A leucine on one of the target's helices lies at the heart of this binding site, with a methionine and an isoleucine extending the greasy surface on one side and charged residues gathering on the other. The target is subunit IIA of a PTS lactose/cellobiose transporter from Bombilactobacillus bombi, and the design is a 79-residue minibinder.

Target sequence: MNDKLVSIAMNIILHAGDARKLISEAGDNIANLQLNKAEKKLQSAHESILLAHKAQTNLLQKEANGENIPYSILFNHAQDTLMATTTEFNCTKQLIKLVKTFIKNKQEEDIK

Starting binder: SARAARRRRQVREARSILRLIVRRRERNGGKLTEEDREEILEELKDLDESTLLALATVGAPGDAVMDEDEVLAEFDALQ

Every structure and outcome described here is a computed prediction, with nothing measured.

That leucine is the target's Leu14, initially surrounded by the binder's Ile21, Leu32, Ile40 and Leu41. Each candidate below mutates the binder and is compared with the current lead, which to begin with is the starting design.

## Candidate 1: positions 25 and 64

With tyrosine in place of Arg25 and valine in place of Ala64, the predicted effect is strongly negative. In the lead, Arg25 reaches from the first helix to form a salt bridge with the target's Asp18 and a hydrogen bond to the backbone of Leu14. The backbone of Ala64, in a loop, bonds to the target's Ser24. The candidate has no reliable binding mode, plausibly because tyrosine lacks arginine's charge, though valine may contribute.

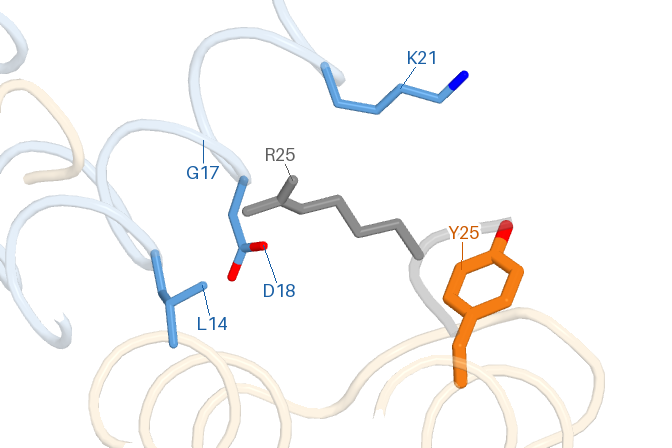
Tyrosine in place of Arg25, overlaid on the earlier pose near Leu14, Asp18 and Lys21, with the old side chain gray, the new one orange and target residues blue. Throughout, dashed lines are the polar contacts of just the one model drawn; the text follows the consensus of the predictions, so the two can differ.

## Candidate 2: positions 21, 53 and 60

Methionine in place of Ile21, lysine in place of Leu53 and leucine in place of Ala60 have a strongly negative predicted effect. Met21 only grazes the target's Leu14, where isoleucine sat firmly. On the third helix, Lys53 keeps the target's Ile73 but loses His77. Leu60 gains a hold on the target's Ile13 and Thr81, apparently too little to compensate.

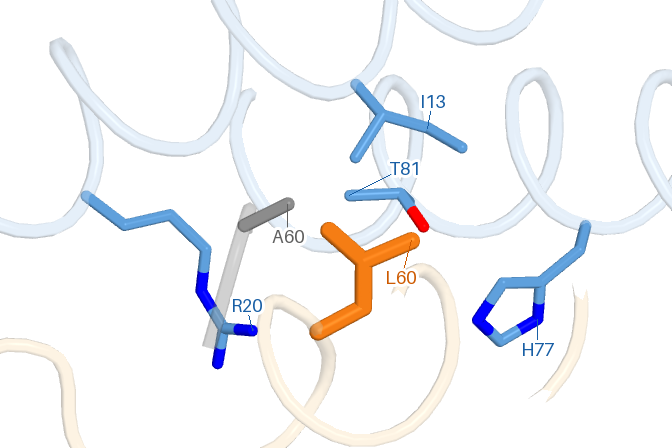
Leucine in place of Ala60 near the target's Ile13 and Thr81, with the old binder overlaid on the new pose.

## Candidate 3: positions 56 and 60

The mutations are histidine in place of Ala56 and aspartate in place of Ala60, and the predicted effect is negative. His56 hydrogen-bonds to the target's Thr81, but gives up alanine's contact with Met10 and its backbone bond to His77. Asp60 finds no lasting partner. Both bring polar groups to a fairly greasy area, which may be the cost.

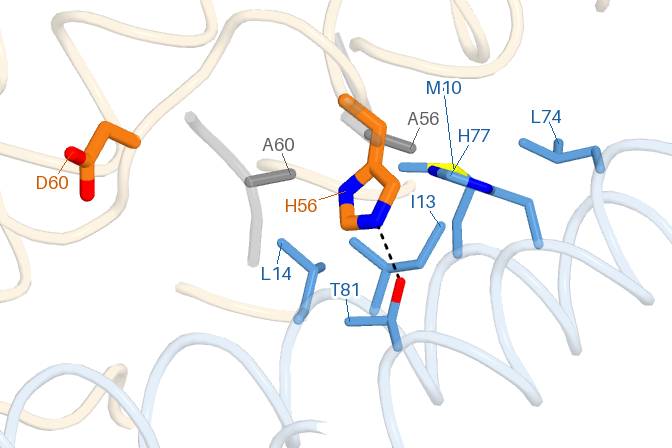
Histidine in place of Ala56 and aspartate in place of Ala60, by the target's Met10, Ile13, His77 and Thr81.

## Candidate 4: positions 25 and 40

For methionine in place of Arg25 and leucine in place of Ile40, the predicted effect is sharply negative. The binder docks differently: both positions leave the target's Leu14, with Met25 landing on His77 and Leu40 on Ile73 and Leu74. Methionine cannot form a salt bridge, so arginine may have been fixing the orientation, although the second mutation clouds that reading.

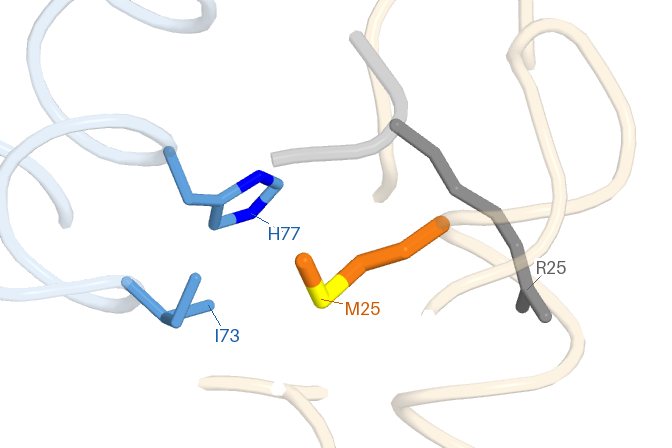
Methionine in place of Arg25 near the target's Ile73 and His77, with the old binder overlaid on the new pose.

## Candidate 5: positions 57, 60 and 61

Alanine in place of Thr57, glycine in place of Ala60 and serine in place of Pro61 have a neutral predicted effect. Position 57 still just brushes the target's His77. Proline's contact with the target's Ile13 disappears, while the Gly60 backbone bonds to Arg20, perhaps an even trade. The starting design remains the lead.

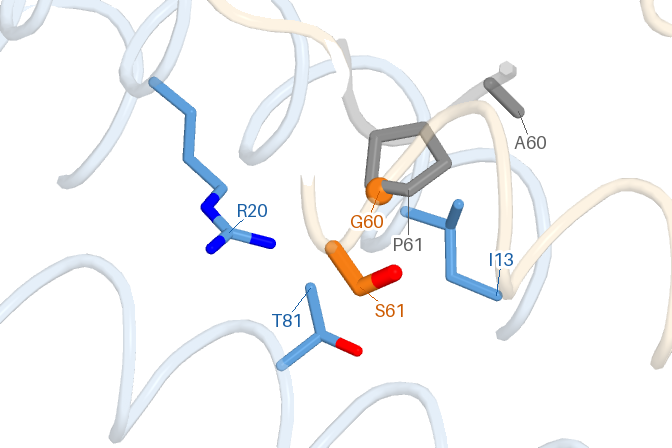
Serine in place of Pro61 and glycine in place of Ala60 near the target's Ile13 and Arg20, with the old binder overlaid on the new pose.

## Candidate 6: positions 49, 52 and 56

The third helix receives arginine in place of Glu49, methionine in place of Leu52 and glycine in place of Ala56. The predicted effect is strongly negative, and the binder's placement becomes uncertain. The original residues together cover the target's Met10, Ile13 and Leu74. Glycine removes a methyl group and tends to loosen helices, but any of these mutations could be responsible.

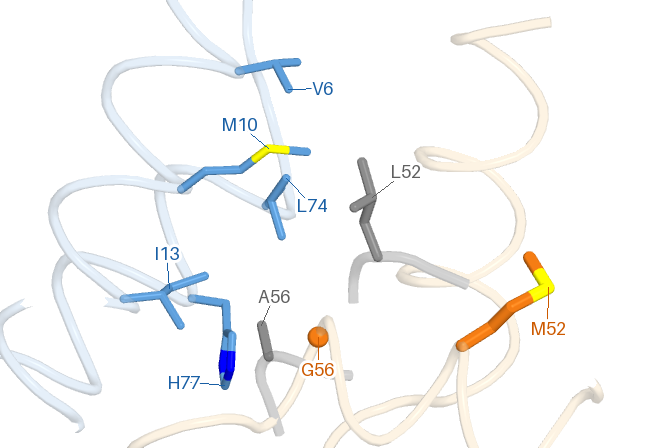
Glycine in place of Ala56 and methionine in place of Leu52, near the target's Met10, Ile13 and Leu74.

## Candidate 7: positions 21 and 32

Valine in place of Ile21 and proline in place of Leu32 give a heavily negative predicted effect, with no convincing complex. Both original side chains rest against the target's Leu14, and the backbone of Leu32, in a loop, bonds to Asp18. Valine has less reach, and proline has no backbone NH to donate, so both kinds of contact are probably compromised.

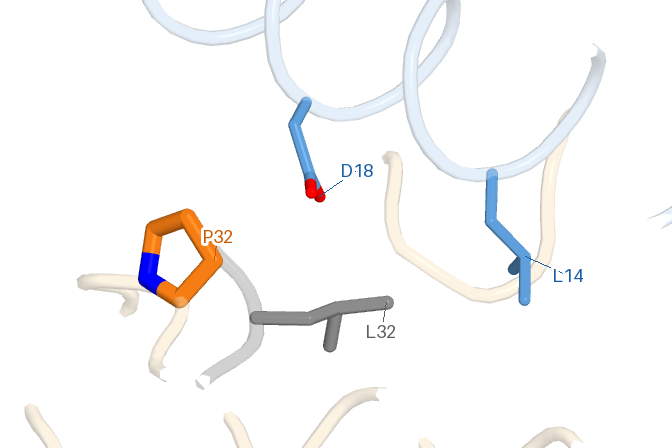
Proline in place of Leu32, beside the target's Leu14 and Asp18.

## Candidate 8: positions 37, 64 and 65

With valine in place of Arg37, glutamate in place of Ala64 and alanine in place of Val65, the predicted effect is neutral. Position 37, on the second helix, loosens its contact with the target's His15, and position 64 loses its bond to Ser24. Position 65 stays marginal. The binder's Glu49 picks up the target's Met1, while Arg25 slips off Lys21. None of the lost contacts seems essential.

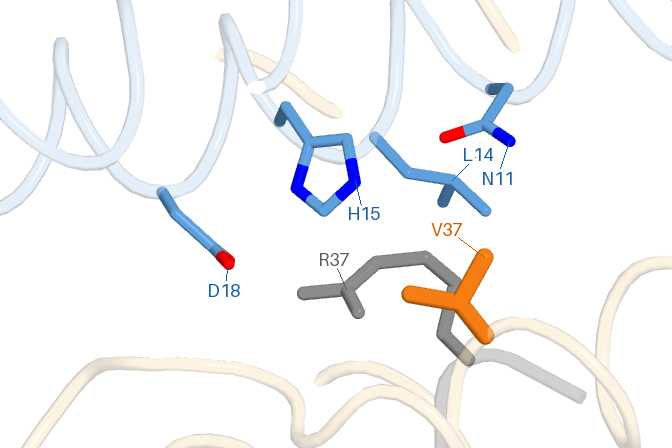
Valine in place of Arg37, near the target's Asn11, Leu14 and His15.

## Candidate 9: positions 26, 31 and 32

The predicted effect of aspartate in place of Glu26, arginine in place of Lys31 and asparagine in place of Leu32 is strongly negative, and no dependable pose emerges. Glu26 hardly meets the target, but Lys31 hydrogen-bonds to its Ser44 and pairs with its Glu47. Arginine keeps that charge in a different shape, while asparagine puts a polar group where leucine covered the target's Leu14. Either could unsettle the loop.

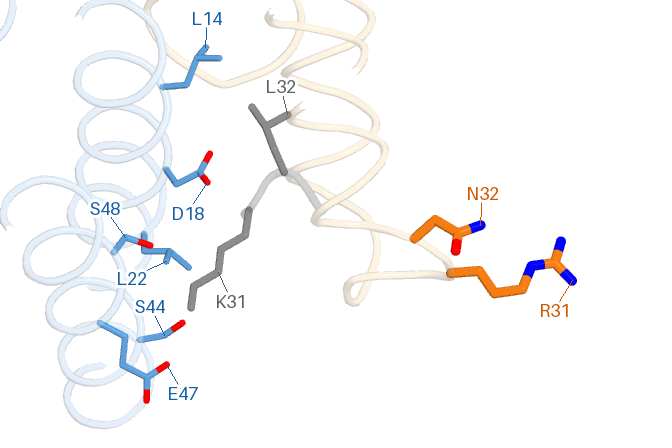
Arginine in place of Lys31 and asparagine in place of Leu32, overlaid on the earlier pose near the target's Leu14, Asp18, Ser44 and Glu47.

## Candidate 10: positions 26 and 60

Serine in place of Glu26 and asparagine in place of Ala60 come out neutral in predicted effect. Position 26 gives up a faint touch on the target's Lys21, and Asn60 only skims Arg20. Neither original residue made a firm contact, so there was presumably little to lose.

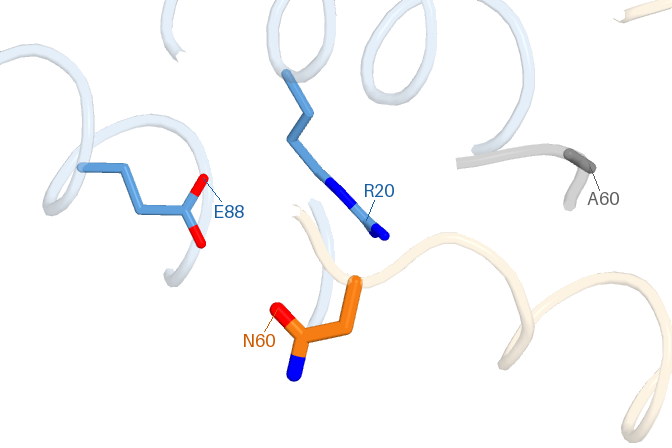
Asparagine in place of Ala60 near the target's Arg20 and Glu88, with the old binder overlaid on the new pose.

## Candidate 11: positions 26 and 46

With aspartate in place of Glu26 and glycine in place of Asp46, the predicted effect is positive. The shorter acid forms a salt bridge with the target's Lys21, which glutamate only grazed. Position 46, on the second helix, has no regular target contact before or after. The bridge is the likelier explanation, though glycine could act indirectly. This becomes the current lead, carrying both mutations forward.

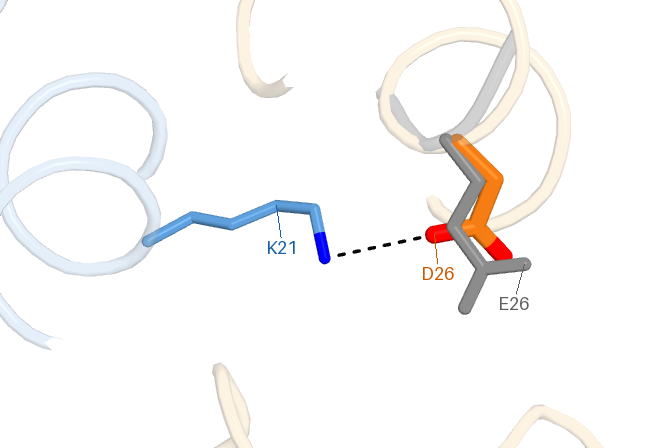
Aspartate in place of Glu26, next to the target's Lys21.

## Candidate 12: positions 25 and 30

Tryptophan in place of Arg25 and asparagine in place of Gly30 produce a strongly negative predicted effect, leaving the binding mode unresolved. Like tyrosine and methionine, tryptophan cannot make a salt bridge to the target's Asp18. The loop at Gly30 passes close to the target's Lys21, Leu22 and Glu25, so an added side chain may also crowd it.

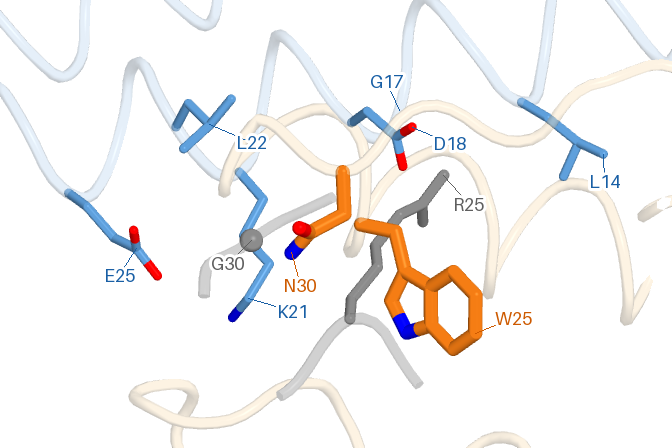
Tryptophan in place of Arg25 and asparagine in place of Gly30, overlaid on the earlier pose near the target's Asp18, Lys21 and Glu25.

## Candidate 13: positions 32 and 41

For phenylalanine in place of Leu32 and methionine in place of Leu41, the predicted effect is sharply negative. Phe32 has only a weak touch on the target's Leu14 and Asp18, and the backbone bond is gone. Neighboring Lys31 loses its bond to the target's Ser44 side chain and its bridge to Glu47. Met41 keeps the target's Met10 and Leu14, exchanging Asn11 for Ser7. The pattern suggests that the ring displaces the loop.

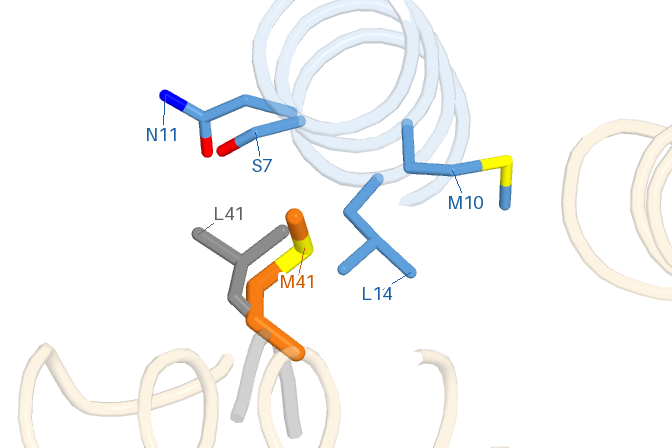
Methionine in place of Leu41, by the target's Ser7, Met10, Asn11 and Leu14.

## Candidate 14: positions 49, 56 and 60

This candidate has lysine in place of Glu49, valine in place of Ala56 and phenylalanine in place of Ala60, and the predicted effect is strongly negative. Lys49 bridges to the target's Asp3, Val56 adds Met10 and His77, and Phe60 stays on Ile13. Elsewhere, the binder's Arg37 gains the target's Leu14 but loses the lead's bridge to Asp18, and Leu53 leaves His77. Extra bulk may shift the binder, though the contacts do not fully explain so large a drop.

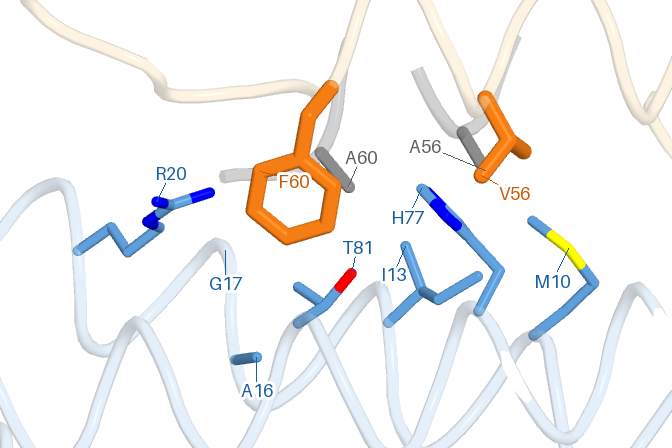
Valine in place of Ala56 and phenylalanine in place of Ala60, near the target's Met10, Ile13 and His77.

## Candidate 15: positions 37 and 53

Tyrosine in place of Arg37 and aspartate in place of Leu53 have a heavily negative predicted effect, with no trustworthy docking. In the current lead, Arg37 bonds to the target's His15 and Asp18, while Leu53 lies against Leu74 and His77. Since valine was tolerated at 37 earlier, tyrosine's bulk or a charge on the greasy patch may matter more than losing arginine.

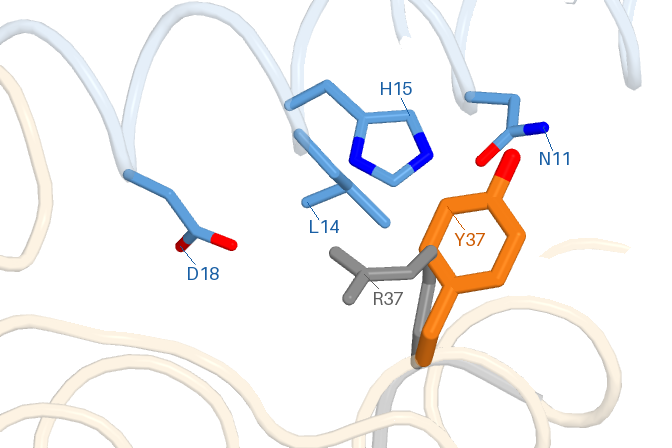
Tyrosine in place of Arg37, overlaid on the earlier pose near the target's His15 and Asp18.

## Candidate 16: positions 57, 61 and 64

The predicted effect is neutral for alanine in place of Thr57, serine in place of Pro61 and arginine in place of Ala64. Positions 57 and 61 keep their light touches on the target's His77 and Arg20. Arg64 settles more closely against the target's Ser24 without evident benefit, and the lead is unchanged.

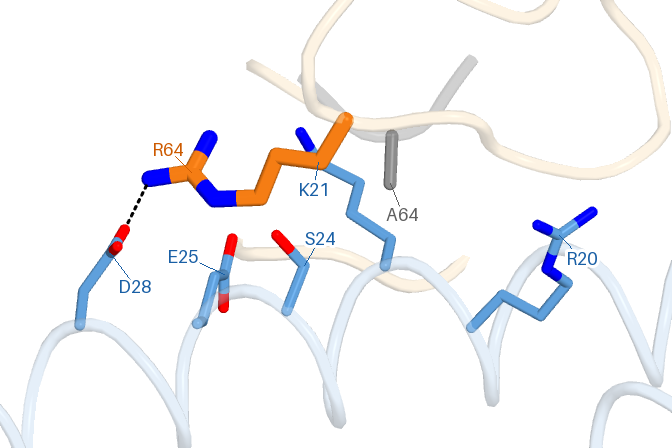
Arginine in place of Ala64, near the target's Arg20, Lys21 and Ser24.

## Candidate 17: positions 11, 44 and 64

Glutamine in place of Val11, isoleucine in place of Leu44 and arginine in place of Ala64 have a positive predicted effect. Position 11 stays off the interface, Ile44 meets the target's Met10 as leucine did, and Arg64 brushes Ser24. The binder's Arg37 gains the target's Leu14, while Leu53 loses Leu74. These small shifts do not explain the improvement or single out a mutation. All three carry forward in the new lead.

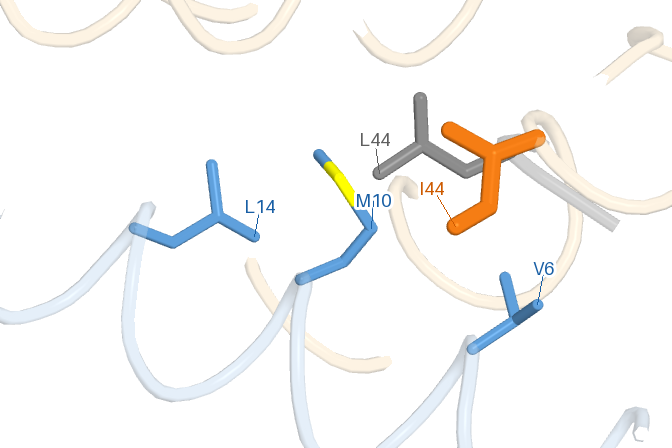
Isoleucine in place of Leu44, near the target's Val6, Met10 and Leu14.

## Candidate 18: positions 26, 59 and 60

With lysine in place of Asp26, alanine in place of Gly59 and glycine in place of Ala60, the predicted effect is strongly negative. Reversing the charge at 26 removes the bridge to the target's Lys21. Position 59, at the end of the third helix, loses its slight touch on the target's Gly17, and position 60 loses the backbone bond this lead makes to Arg20.

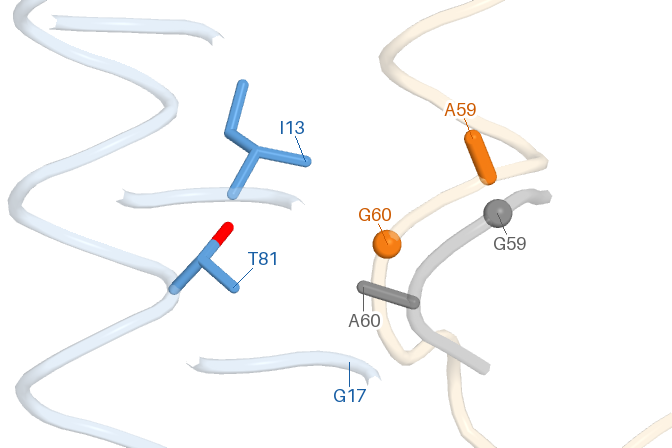
Glycine in place of Ala60 and alanine in place of Gly59, near the target's Ile13, Gly17 and Thr81.

## Candidate 19: positions 59 and 60

Alanine in place of Gly59 and glycine in place of Ala60, on their own, have a negative predicted effect. The bond to the target's Arg20 again disappears, and the binder's Leu53 moves from His77 to Leu74. Glycine at 60 was tolerated in candidate 5, so the pairing or the newer background may be at fault. The drop is milder than in candidate 18, which differs only by Lys26, supporting the value of aspartate over lysine there.

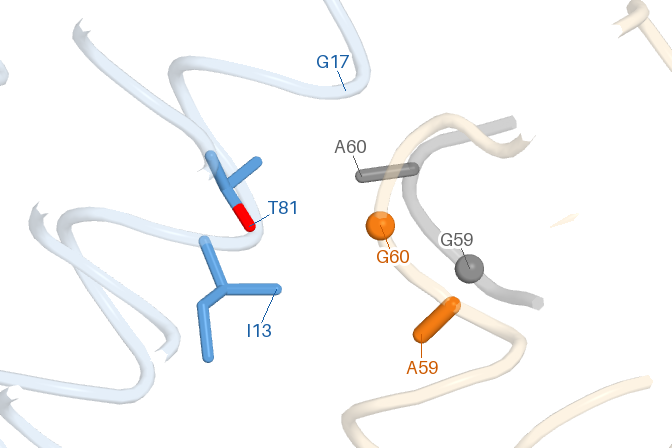
Alanine in place of Gly59 and glycine in place of Ala60, with the target's Ile13, Gly17 and Thr81.

## The resulting design

The best design overall is candidate 17, which differs from the start by Gln11, Asp26, Ile44, Gly46 and Arg64. Its interface is predicted with confidence.

Final binder: SARAARRRRQQREARSILRLIVRRRDRNGGKLTEEDREEILEEIKGLDESTLLALATVGAPGDRVMDEDEVLAEFDALQ

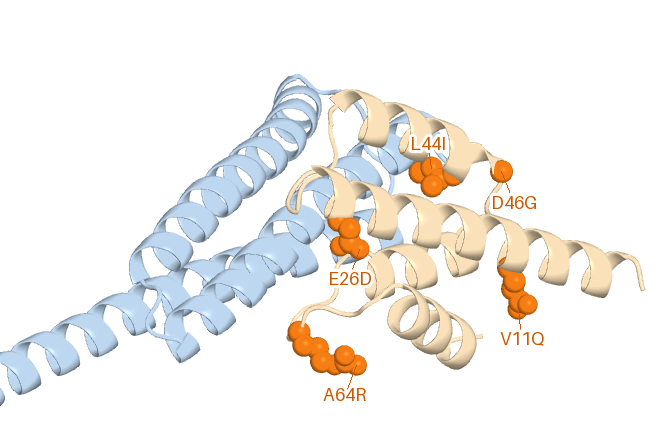
The whole final complex, with the target pale blue, the binder pale orange and side chains that differ from the start as orange spheres.

## What this target wants

The predictions favor a close-fitting aliphatic cover for the target's greasy surface. The binder's Ile21, Leu32 and Ile40 surround Leu14, while Leu41, Ile44 and Leu52 cover Met10. Leu53 rests on the target's His77 and a small Ala56 on Ile13.

Beside that core, they favor complementary charges: binder Arg25 for the target's Asp18, Lys31 for Glu47 and Ser44, and Asp26 for Lys21. Arg37 also reaches Asp18 but seems more replaceable, and binder positions 57, 61 and 64 tolerate some variety.

Most mutations came in groups, so the cautions rest on recurring patterns. Every candidate that replaces Arg25, Leu32 or Ala56 fares worse in prediction, as do those with a charge at 53 or a large hydrophobic residue at 60. The predictions favor avoiding those changes, keeping the core's fit intact and seeking new charge pairs at its rim.